Target, an EF-hand domain-containing protein: MGEELTAEQTAAFQKAFNMFDKDKQGFIHTRQIGSLLRTMGQAFEEKDLRELIAEVDTDGSGEIEFDEFLTLVSRFVVEGDKAKMEQELREAFRLYDKQGNGYINVSDLREILRALDDNITEEELDEMIAEIDTDGSGTVDFDEFMEMMTAG

Starting binder, a 66-residue minibinder: SKFKKYFLKLIFKIELKKVEKKYPDKISEKDAEELFKEGSEIAEKTDNLQFQLFAYKILLAAFINN

The site is mostly helical and spans both halves of the target. Binder helix 1 lies against a largely nonpolar surface in the C-terminal half, including target Tyr96, Met128, Phe145 and Met149. Binder helix 3 occupies a hydrophobic patch in the N-terminal half, around target Ala12, Phe13, Met40 and Val73, while helix 2 runs past target Lys15 and Met19. All structures and outcomes here come from computation rather than measurement. Edited residues always belong to the binder, and each design is compared with the baseline, the best design up to that point.

Design 1 carries Leu8→Thr/Glu15→Met in helix 1. Leu8 only grazes target Met149, and Glu15 has no consistent partner. The pair seems to enhance predicted affinity, and this design becomes the baseline. Thr8 still grazes target Met149 and Met15 just reaches target Glu88, contacts too faint to explain the gain.

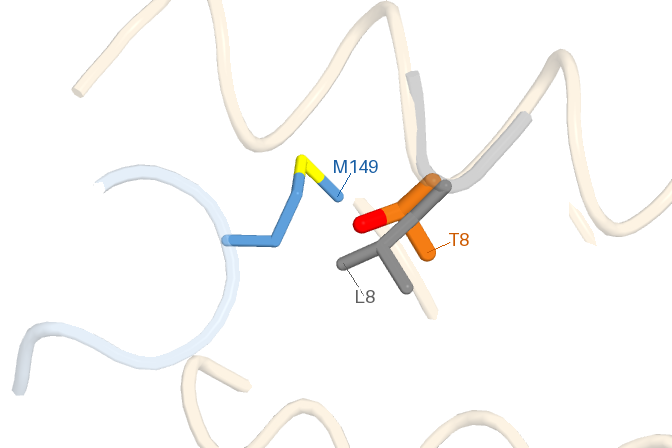
Leu8→Thr beside target Met149, with the old side chain in gray, the new one in orange and the target in blue. Here and below, any dashes link polar atoms that lie close in one sampled model; the text counts only contacts that most of the models share.

Design 2 carries Lys45→Asn/Ala62→Ile. Lys45 rests on target Glu8, and Ala62, in helix 3, sits against target Ala16 and Phe20. Predicted binding is greatly weakened relative to the baseline. Asn45 hardly reaches target Glu8, whereas Ile62 adds target Met19 and Leu36. Other binder residues lose their hold on target Ala12, Lys15 and Ala16, so the bulkier isoleucine may disturb the seating of the helix, although neither edit is tested alone.

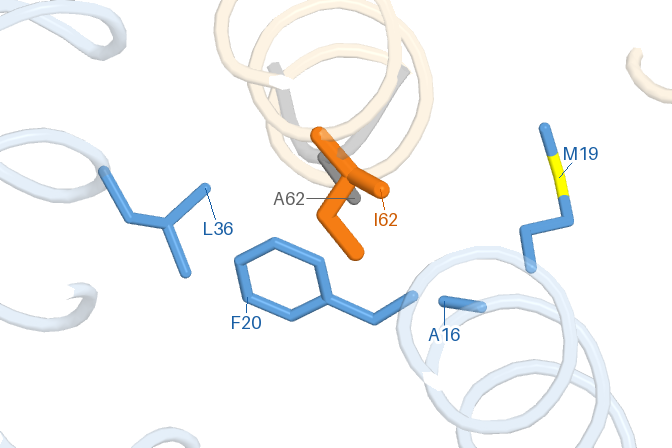
Ala62→Ile among target Ala16, Met19, Phe20 and Leu36.

Design 3 combines Phe36→Ile/Gln50→Lys/Phe51→Val/Ile58→Ala. Phe36, in helix 2, brushes target Leu116. Along helix 3, Gln50 meets target Asp81 and Lys82, Phe51 covers target Gln9, Ala12 and Phe13, and Ile58 contacts target Phe13, Ala16, Met40 and Val73. The effect on modelled binding is strongly detrimental. Ile36 has no stable contact, Lys50 hydrogen-bonds to the target Val77 backbone, Val51 loses target Ala12, and Ala58 retains only target Met40. Shrinking two hydrophobic side chains on one helix probably leaves the patch underfilled.

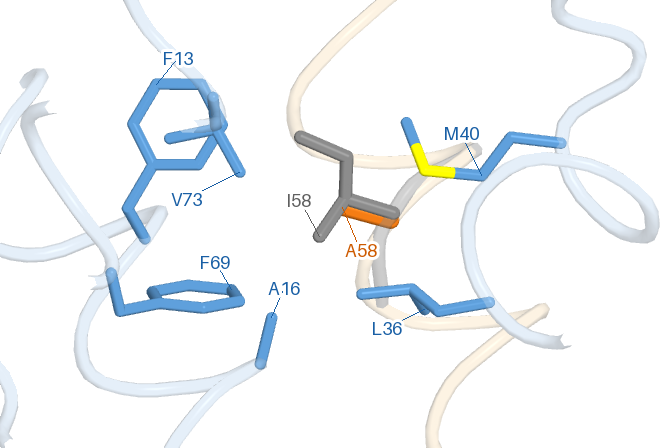
Ile58→Ala with target Phe13, Ala16, Met40 and Val73.

Design 4 carries Phe51→Ser/Lys57→Ile. Phe51 lies on target Gln9, Ala12 and Phe13, and Lys57, further along helix 3, forms a salt bridge with target Glu88. The edits seem to diminish predicted affinity sharply. Ser51 touches only target Thr6, and Ile57 turns to target Met40. A small polar serine is unlikely to replace the surface buried by a phenyl ring, though the two edits cannot be separated here.

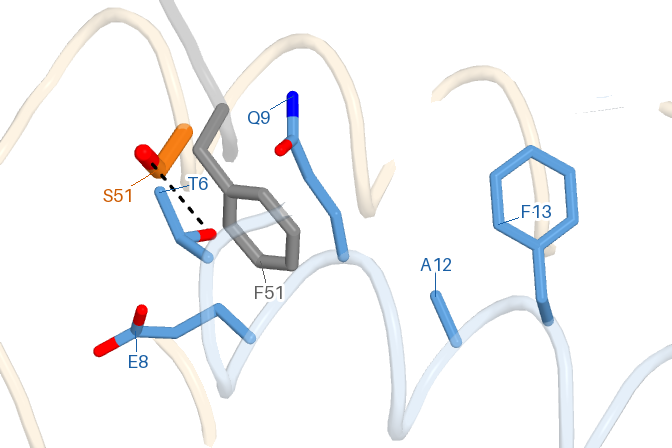
Phe51→Ser near target Thr6, Gln9, Ala12 and Phe13.

Design 5 carries Gln50→Lys/Phe51→Val, replacing the glutamine beside target Asp81 and Lys82 and the ring over target Gln9, Ala12 and Phe13. Computed binding is much weaker than that of the baseline. Lys50 contacts target Val77 and Met85, bonding to the backbone of the former, and Val51 again misses target Ala12. This pair therefore suffices for a large predicted loss without the other edits of design 3.

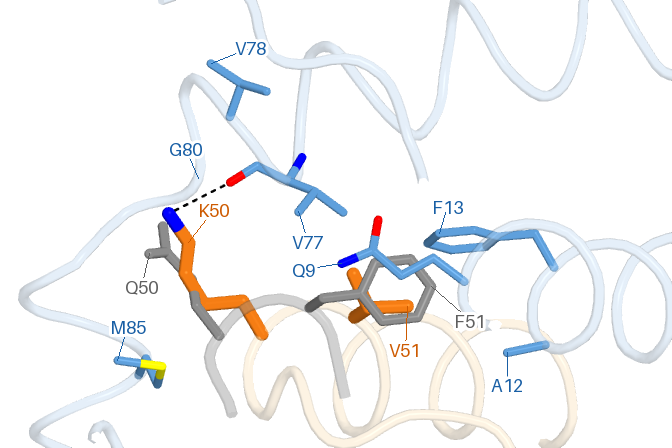
Gln50→Lys/Phe51→Val with target Gln9, Ala12, Phe13, Val77 and Met85.

Design 6 combines Phe3→His/Tyr23→Trp/Ala62→Gly/Asn66→Glu. Phe3, in helix 1, sits among target Met128, Ile132 and Met148, and loop residue Tyr23 touches target Thr39. Ala62 meets target Ala16 and Phe20, while the terminal Asn66 skims target Met19, Phe20 and Lys22. The predicted effect on binding is detrimental. His3 keeps target Met128 but shifts to hydrogen-bond with target Glu127, and Trp23 loses steady contact. Gly62 makes a backbone hydrogen bond to target Lys22, which Glu66 only grazes. Reduced nonpolar packing at both ends of the binder is a plausible cause.

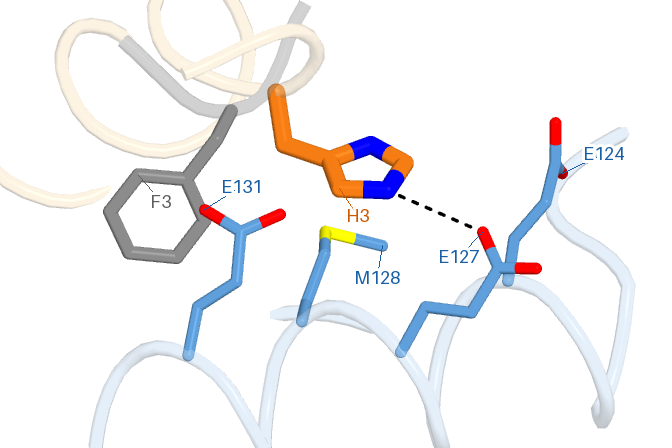
Phe3→His near target Glu127 and Met128, with the old binder superimposed on the new pose.

Design 7 has the single edit Ile58→Leu, at a position facing target Phe13, Ala16, Met40 and Val73. It seems to enhance predicted affinity and is carried into the baseline. Leu58 keeps these partners and also reaches target Leu36 and Phe69. Leucine has the same volume as isoleucine but branches farther from the backbone, which probably fits this pocket better and also suits a helix.

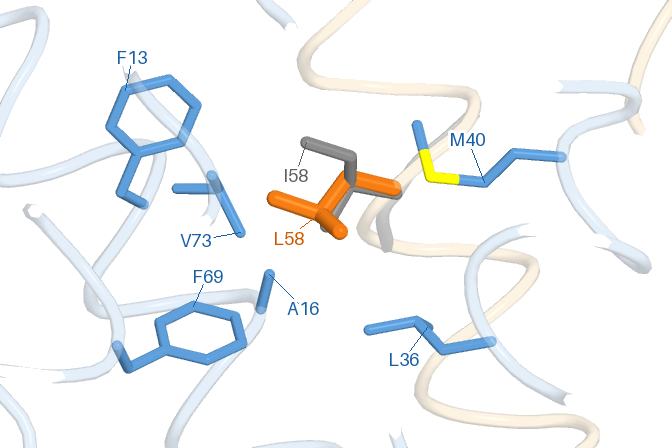
Ile58→Leu among target Phe13, Ala16, Leu36, Met40, Phe69 and Val73.

Design 8 carries Tyr23→Asn, at a loop residue that now only brushes target Thr39. Predicted binding is essentially unchanged, and the baseline stays. Asn23 has no lasting contact, suggesting that the ring contributes little at this edge of the site.

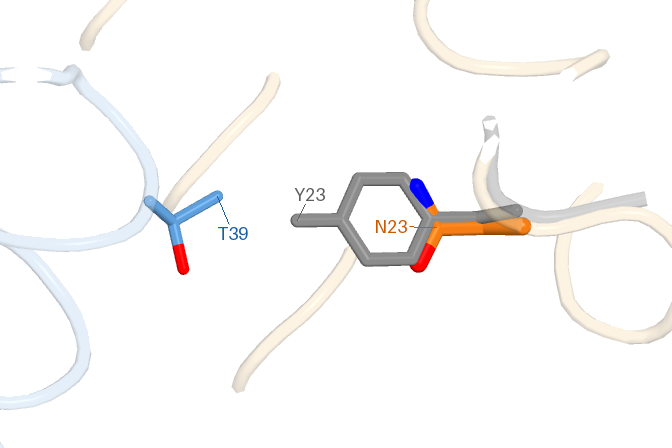
Tyr23→Asn near target Thr39.

Design 9 combines Phe7→Met/Leu35→Val/Lys57→Glu/Ala61→Gln. Phe7 contacts target Tyr96, Phe145 and Met149, Leu35 touches target Met19, and Ala61 touches target Thr39. Lys57 pairs with target Glu88 while lying near target Lys84. The effect on computed binding is strongly unfavorable. Met7 exchanges target Tyr96 for Leu109, Val35 disengages, Glu57 rests on target Met40, and Gln61 extends to target Leu36 and Met40. Placing polar groups against this nonpolar surface may be costly, but no single edit can be blamed.

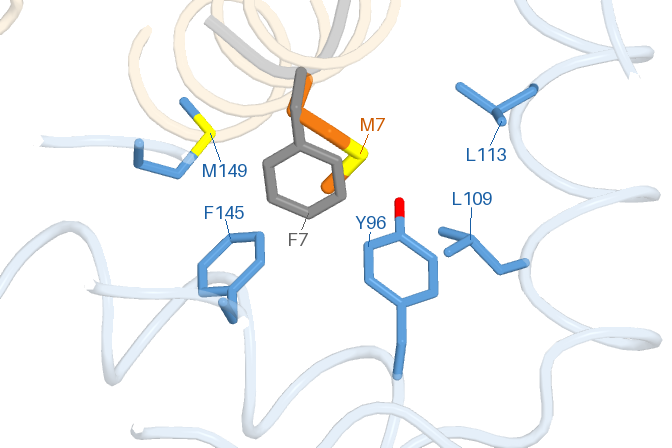
Phe7→Met with target Tyr96, Leu109, Phe145 and Met149.

Design 10 carries Phe3→Leu. In this baseline the ring is surrounded by target Leu109, Met128, Ile132, Met148 and Met149. The edit seems to leave predicted affinity intact and is not retained. Leu3 gives up target Leu109 and Met149 but gains Leu113, while binder Phe7 picks up target Leu109 and Ile132. The pocket apparently accepts an aliphatic side chain, perhaps because neighbors compensate.

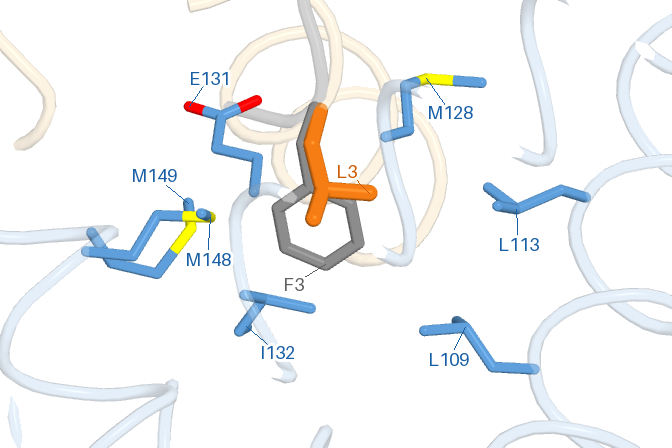
Phe3→Leu among target Leu109, Leu113, Met128, Ile132 and Met148.

Design 11 carries Ile14→Met/Phe51→Val. Ile14, in helix 1, lies against target Ala92, Leu95 and Tyr96, and Phe51 against target Gln9, Ala12 and Phe13. Modelled binding falls far below the baseline. Met14 trades target Tyr96 for Glu91, and Val51 loses target Ala12. The valine, shared with designs 3 and 5, is the likelier cause.

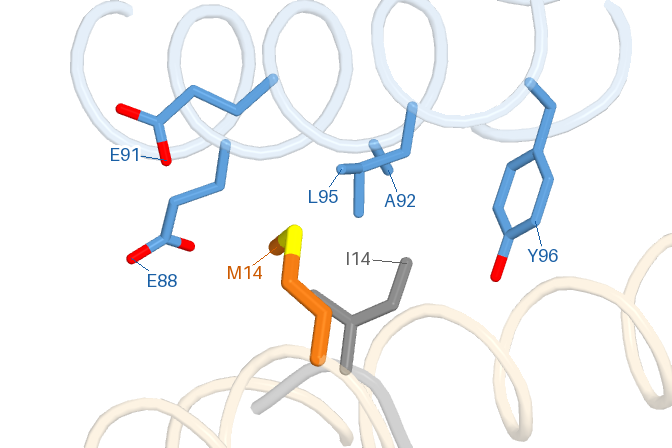
Ile14→Met beside target Glu91, Ala92, Leu95 and Tyr96.

Design 12 combines Ile14→Gln/Glu34→Lys/Leu53→Asp/Phe54→Tyr. Ile14 contacts target Ala92, Leu95 and Tyr96, and Glu34 has no regular partner. In helix 3, Leu53 touches target Met85, and Phe54 sits among target Phe13, Met40, Phe76 and Val77. The net effect on predicted binding is about neutral, so the baseline stands. Gln14 hydrogen-bonds to target Tyr96, Lys34 reaches target Met19, and Asp53 lies near the like-charged target Glu88. Tyr54 preserves the ring contacts and adds a hydrogen bond to the target Val73 backbone. Gains and penalties may cancel.

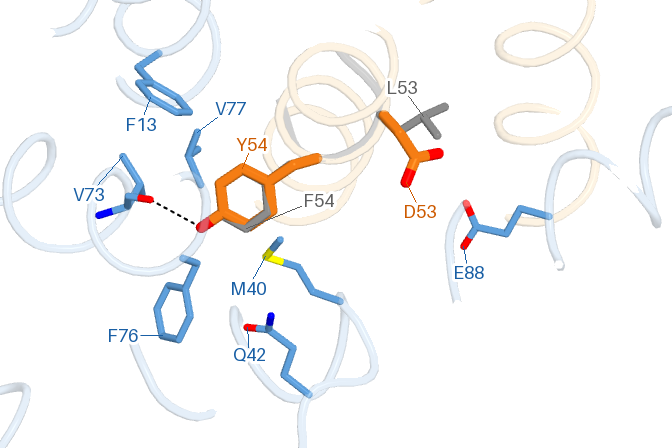
Leu53→Asp/Phe54→Tyr with target Phe13, Met40, Val73, Phe76 and Glu88.

Design 13 carries Leu49→Arg/Phe51→Tyr. Leu49, in helix 3, nestles against target Met85, Leu89 and Met149, and Phe51 covers target Gln9, Ala12 and Phe13. The pair seems to diminish predicted affinity greatly. Arg49 replaces its nonpolar contacts with a hydrogen bond to the target Met149 backbone, and Tyr51 exchanges target Ala12 for Leu5. Either added polar group could disrupt a close hydrophobic fit.

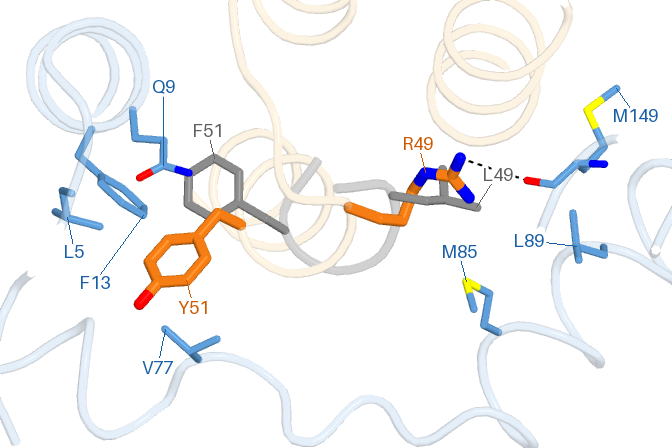
Leu49→Arg/Phe51→Tyr with target Leu5, Gln9, Phe13, Met85, Leu89 and Met149.

Design 14 combines Phe7→Ile/Glu38→Ile/Phe54→Val/Phe63→Val. Phe7 meets target Tyr96, Phe145 and Met149, and Glu38, in helix 2, forms a salt bridge with target Lys15. Phe54 contacts target Phe13, Met40, Phe76 and Val77, and Phe63 touches target Met19. Predicted binding is weakened relative to the baseline. Ile7 loses target Tyr96 and Val54 loses target Met40, while Ile38 and Val63 scarcely reach their former partners. Both the missing rings and the broken salt bridge may contribute.

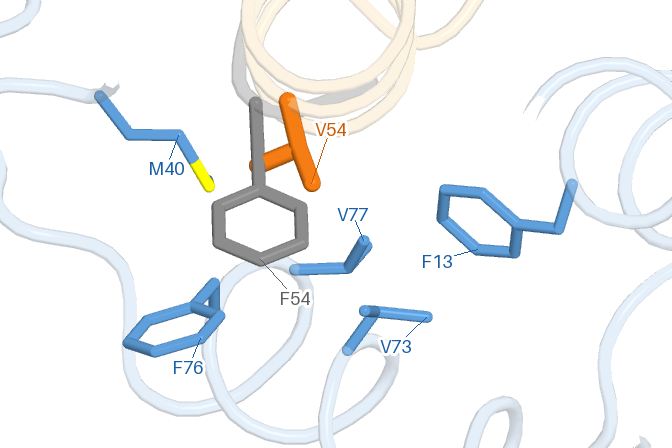
Phe54→Val among target Phe13, Met40, Val73, Phe76 and Val77.

Design 15 carries Phe51→Val alone, removing the ring from target Gln9, Ala12 and Phe13. The effect on modelled binding is strongly detrimental. Val51 retains only target Gln9, probably because it is too short to span the nonpolar surface. This edit alone could account for the large predicted losses in designs 3, 5 and 11, leaving the effects of their other edits unresolved.

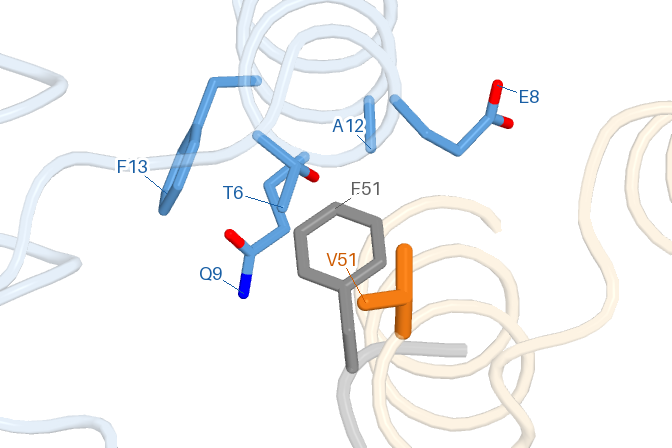
Phe51→Val beside target Gln9, Ala12 and Phe13.

Design 16 carries Glu38→Gln/Phe54→Val. Glu38 pairs with target Lys15, and Phe54 lies among target Phe13, Met40, Phe76 and Val77. The edits seem to lower predicted affinity by a wide margin. Neutral Gln38 only skims target Lys15 and Met19, and Val54 again falls short of target Met40. As in design 14, charge pairing and aromatic bulk disappear together, so either may be responsible.

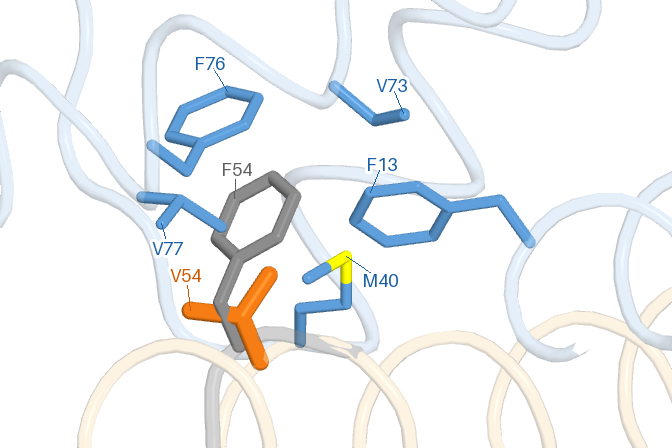
Phe54→Val with target Phe13, Met40, Phe76 and Val77.

Design 17 combines Ser1→Tyr/Lys45→Tyr/Gln50→Lys/Ala55→Ile. Gln50 hydrogen-bonds to the target Gly80 backbone. The others make glancing contacts, Ser1 with target Glu131 and Met148, Lys45 with target Glu8, and Ala55 with target Ala12. Computed binding is far weaker than that of the baseline. Tyr1 settles on target Glu131, Tyr45 on target Glu8, Ala11 and Ala12, and Ile55 on target Ala12 and Phe13, while Lys50 adds a bond to the target Val77 backbone. These added contacts do not explain the decline, although crowding near binder Phe51 is possible.

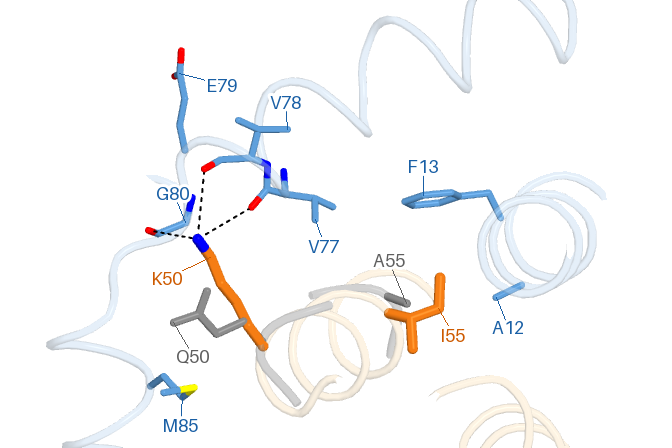
Gln50→Lys/Ala55→Ile near target Ala12, Phe13, Val77 and Gly80.

Design 18 combines Lys2→Trp/Leu10→Glu/Lys18→Arg/Lys57→Arg. In helix 1, Lys2 pairs with target Glu124 and touches target Met128, Leu10 contacts target Tyr96 and Ile112, and Lys18 pairs with target Glu91. Lys57 bridges to target Glu88 but lies close to target Lys84. The predicted effect on binding is favorable, and all four edits enter the baseline. Trp2 lies against target Leu113, Met128 and Ile132 and hydrogen-bonds to the Met128 backbone. Glu10 hydrogen-bonds to target Tyr96, Arg18 bridges target Glu88 and Glu91, and Arg57 moves onto target Met40. Burial of the indole and rearranged charge pairing are plausible reasons, but the gain belongs to the set.

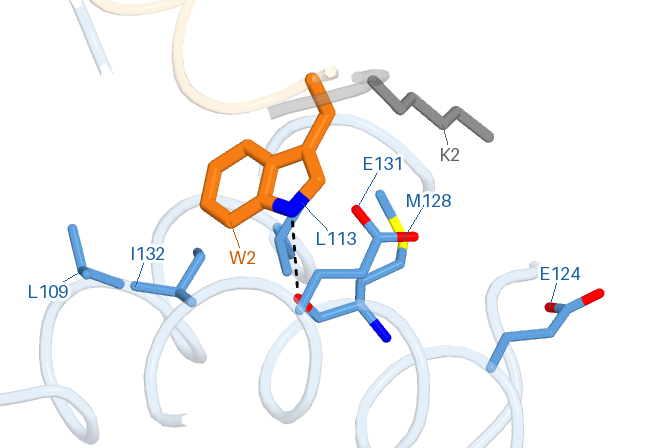
Lys2→Trp with target Leu113, Glu124, Met128 and Ile132.

Design 18 is the best overall and is predicted to bind far better than the starting binder, with a confidently modelled interface. It carries Lys2→Trp/Leu8→Thr/Leu10→Glu/Glu15→Met/Lys18→Arg/Lys57→Arg/Ile58→Leu.

Final binder: SWFKKYFTKEIFKIMLKRVEKKYPDKISEKDAEELFKEGSEIAEKTDNLQFQLFAYRLLLAAFINN

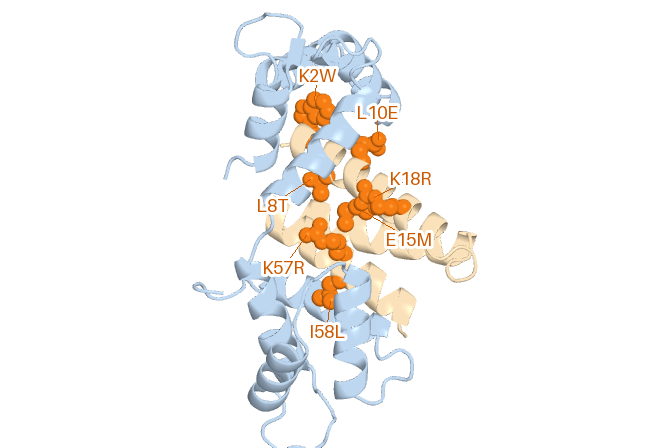
The final complex, with the target in pale blue, the binder in pale orange and side chains that differ from the start as orange spheres.

For this target, the predictions favor a closely fitted hydrophobic face on binder helix 3. The clearest preferences are phenylalanine at position 51, over target Ala12 and Phe13, and leucine at 58, reaching target Leu36 and Phe69. Combined edits suggest, less firmly, an aromatic ring at 54, a nonpolar residue at 49, alanine at 55, 61 and 62, and an acidic residue at 38 opposite target Lys15. On helix 1, position 3 accepts phenylalanine or leucine, and the best model retains Phe7 against target Tyr96 and Phe145. Binder Trp2, Glu10, Arg18 and Arg57 are favored as a group, whereas the ring at loop position 23 appears dispensable. The predictions argue against replacing Phe51, shrinking the large hydrophobic side chains of helix 3, or enlarging its interface alanines simply to add contacts.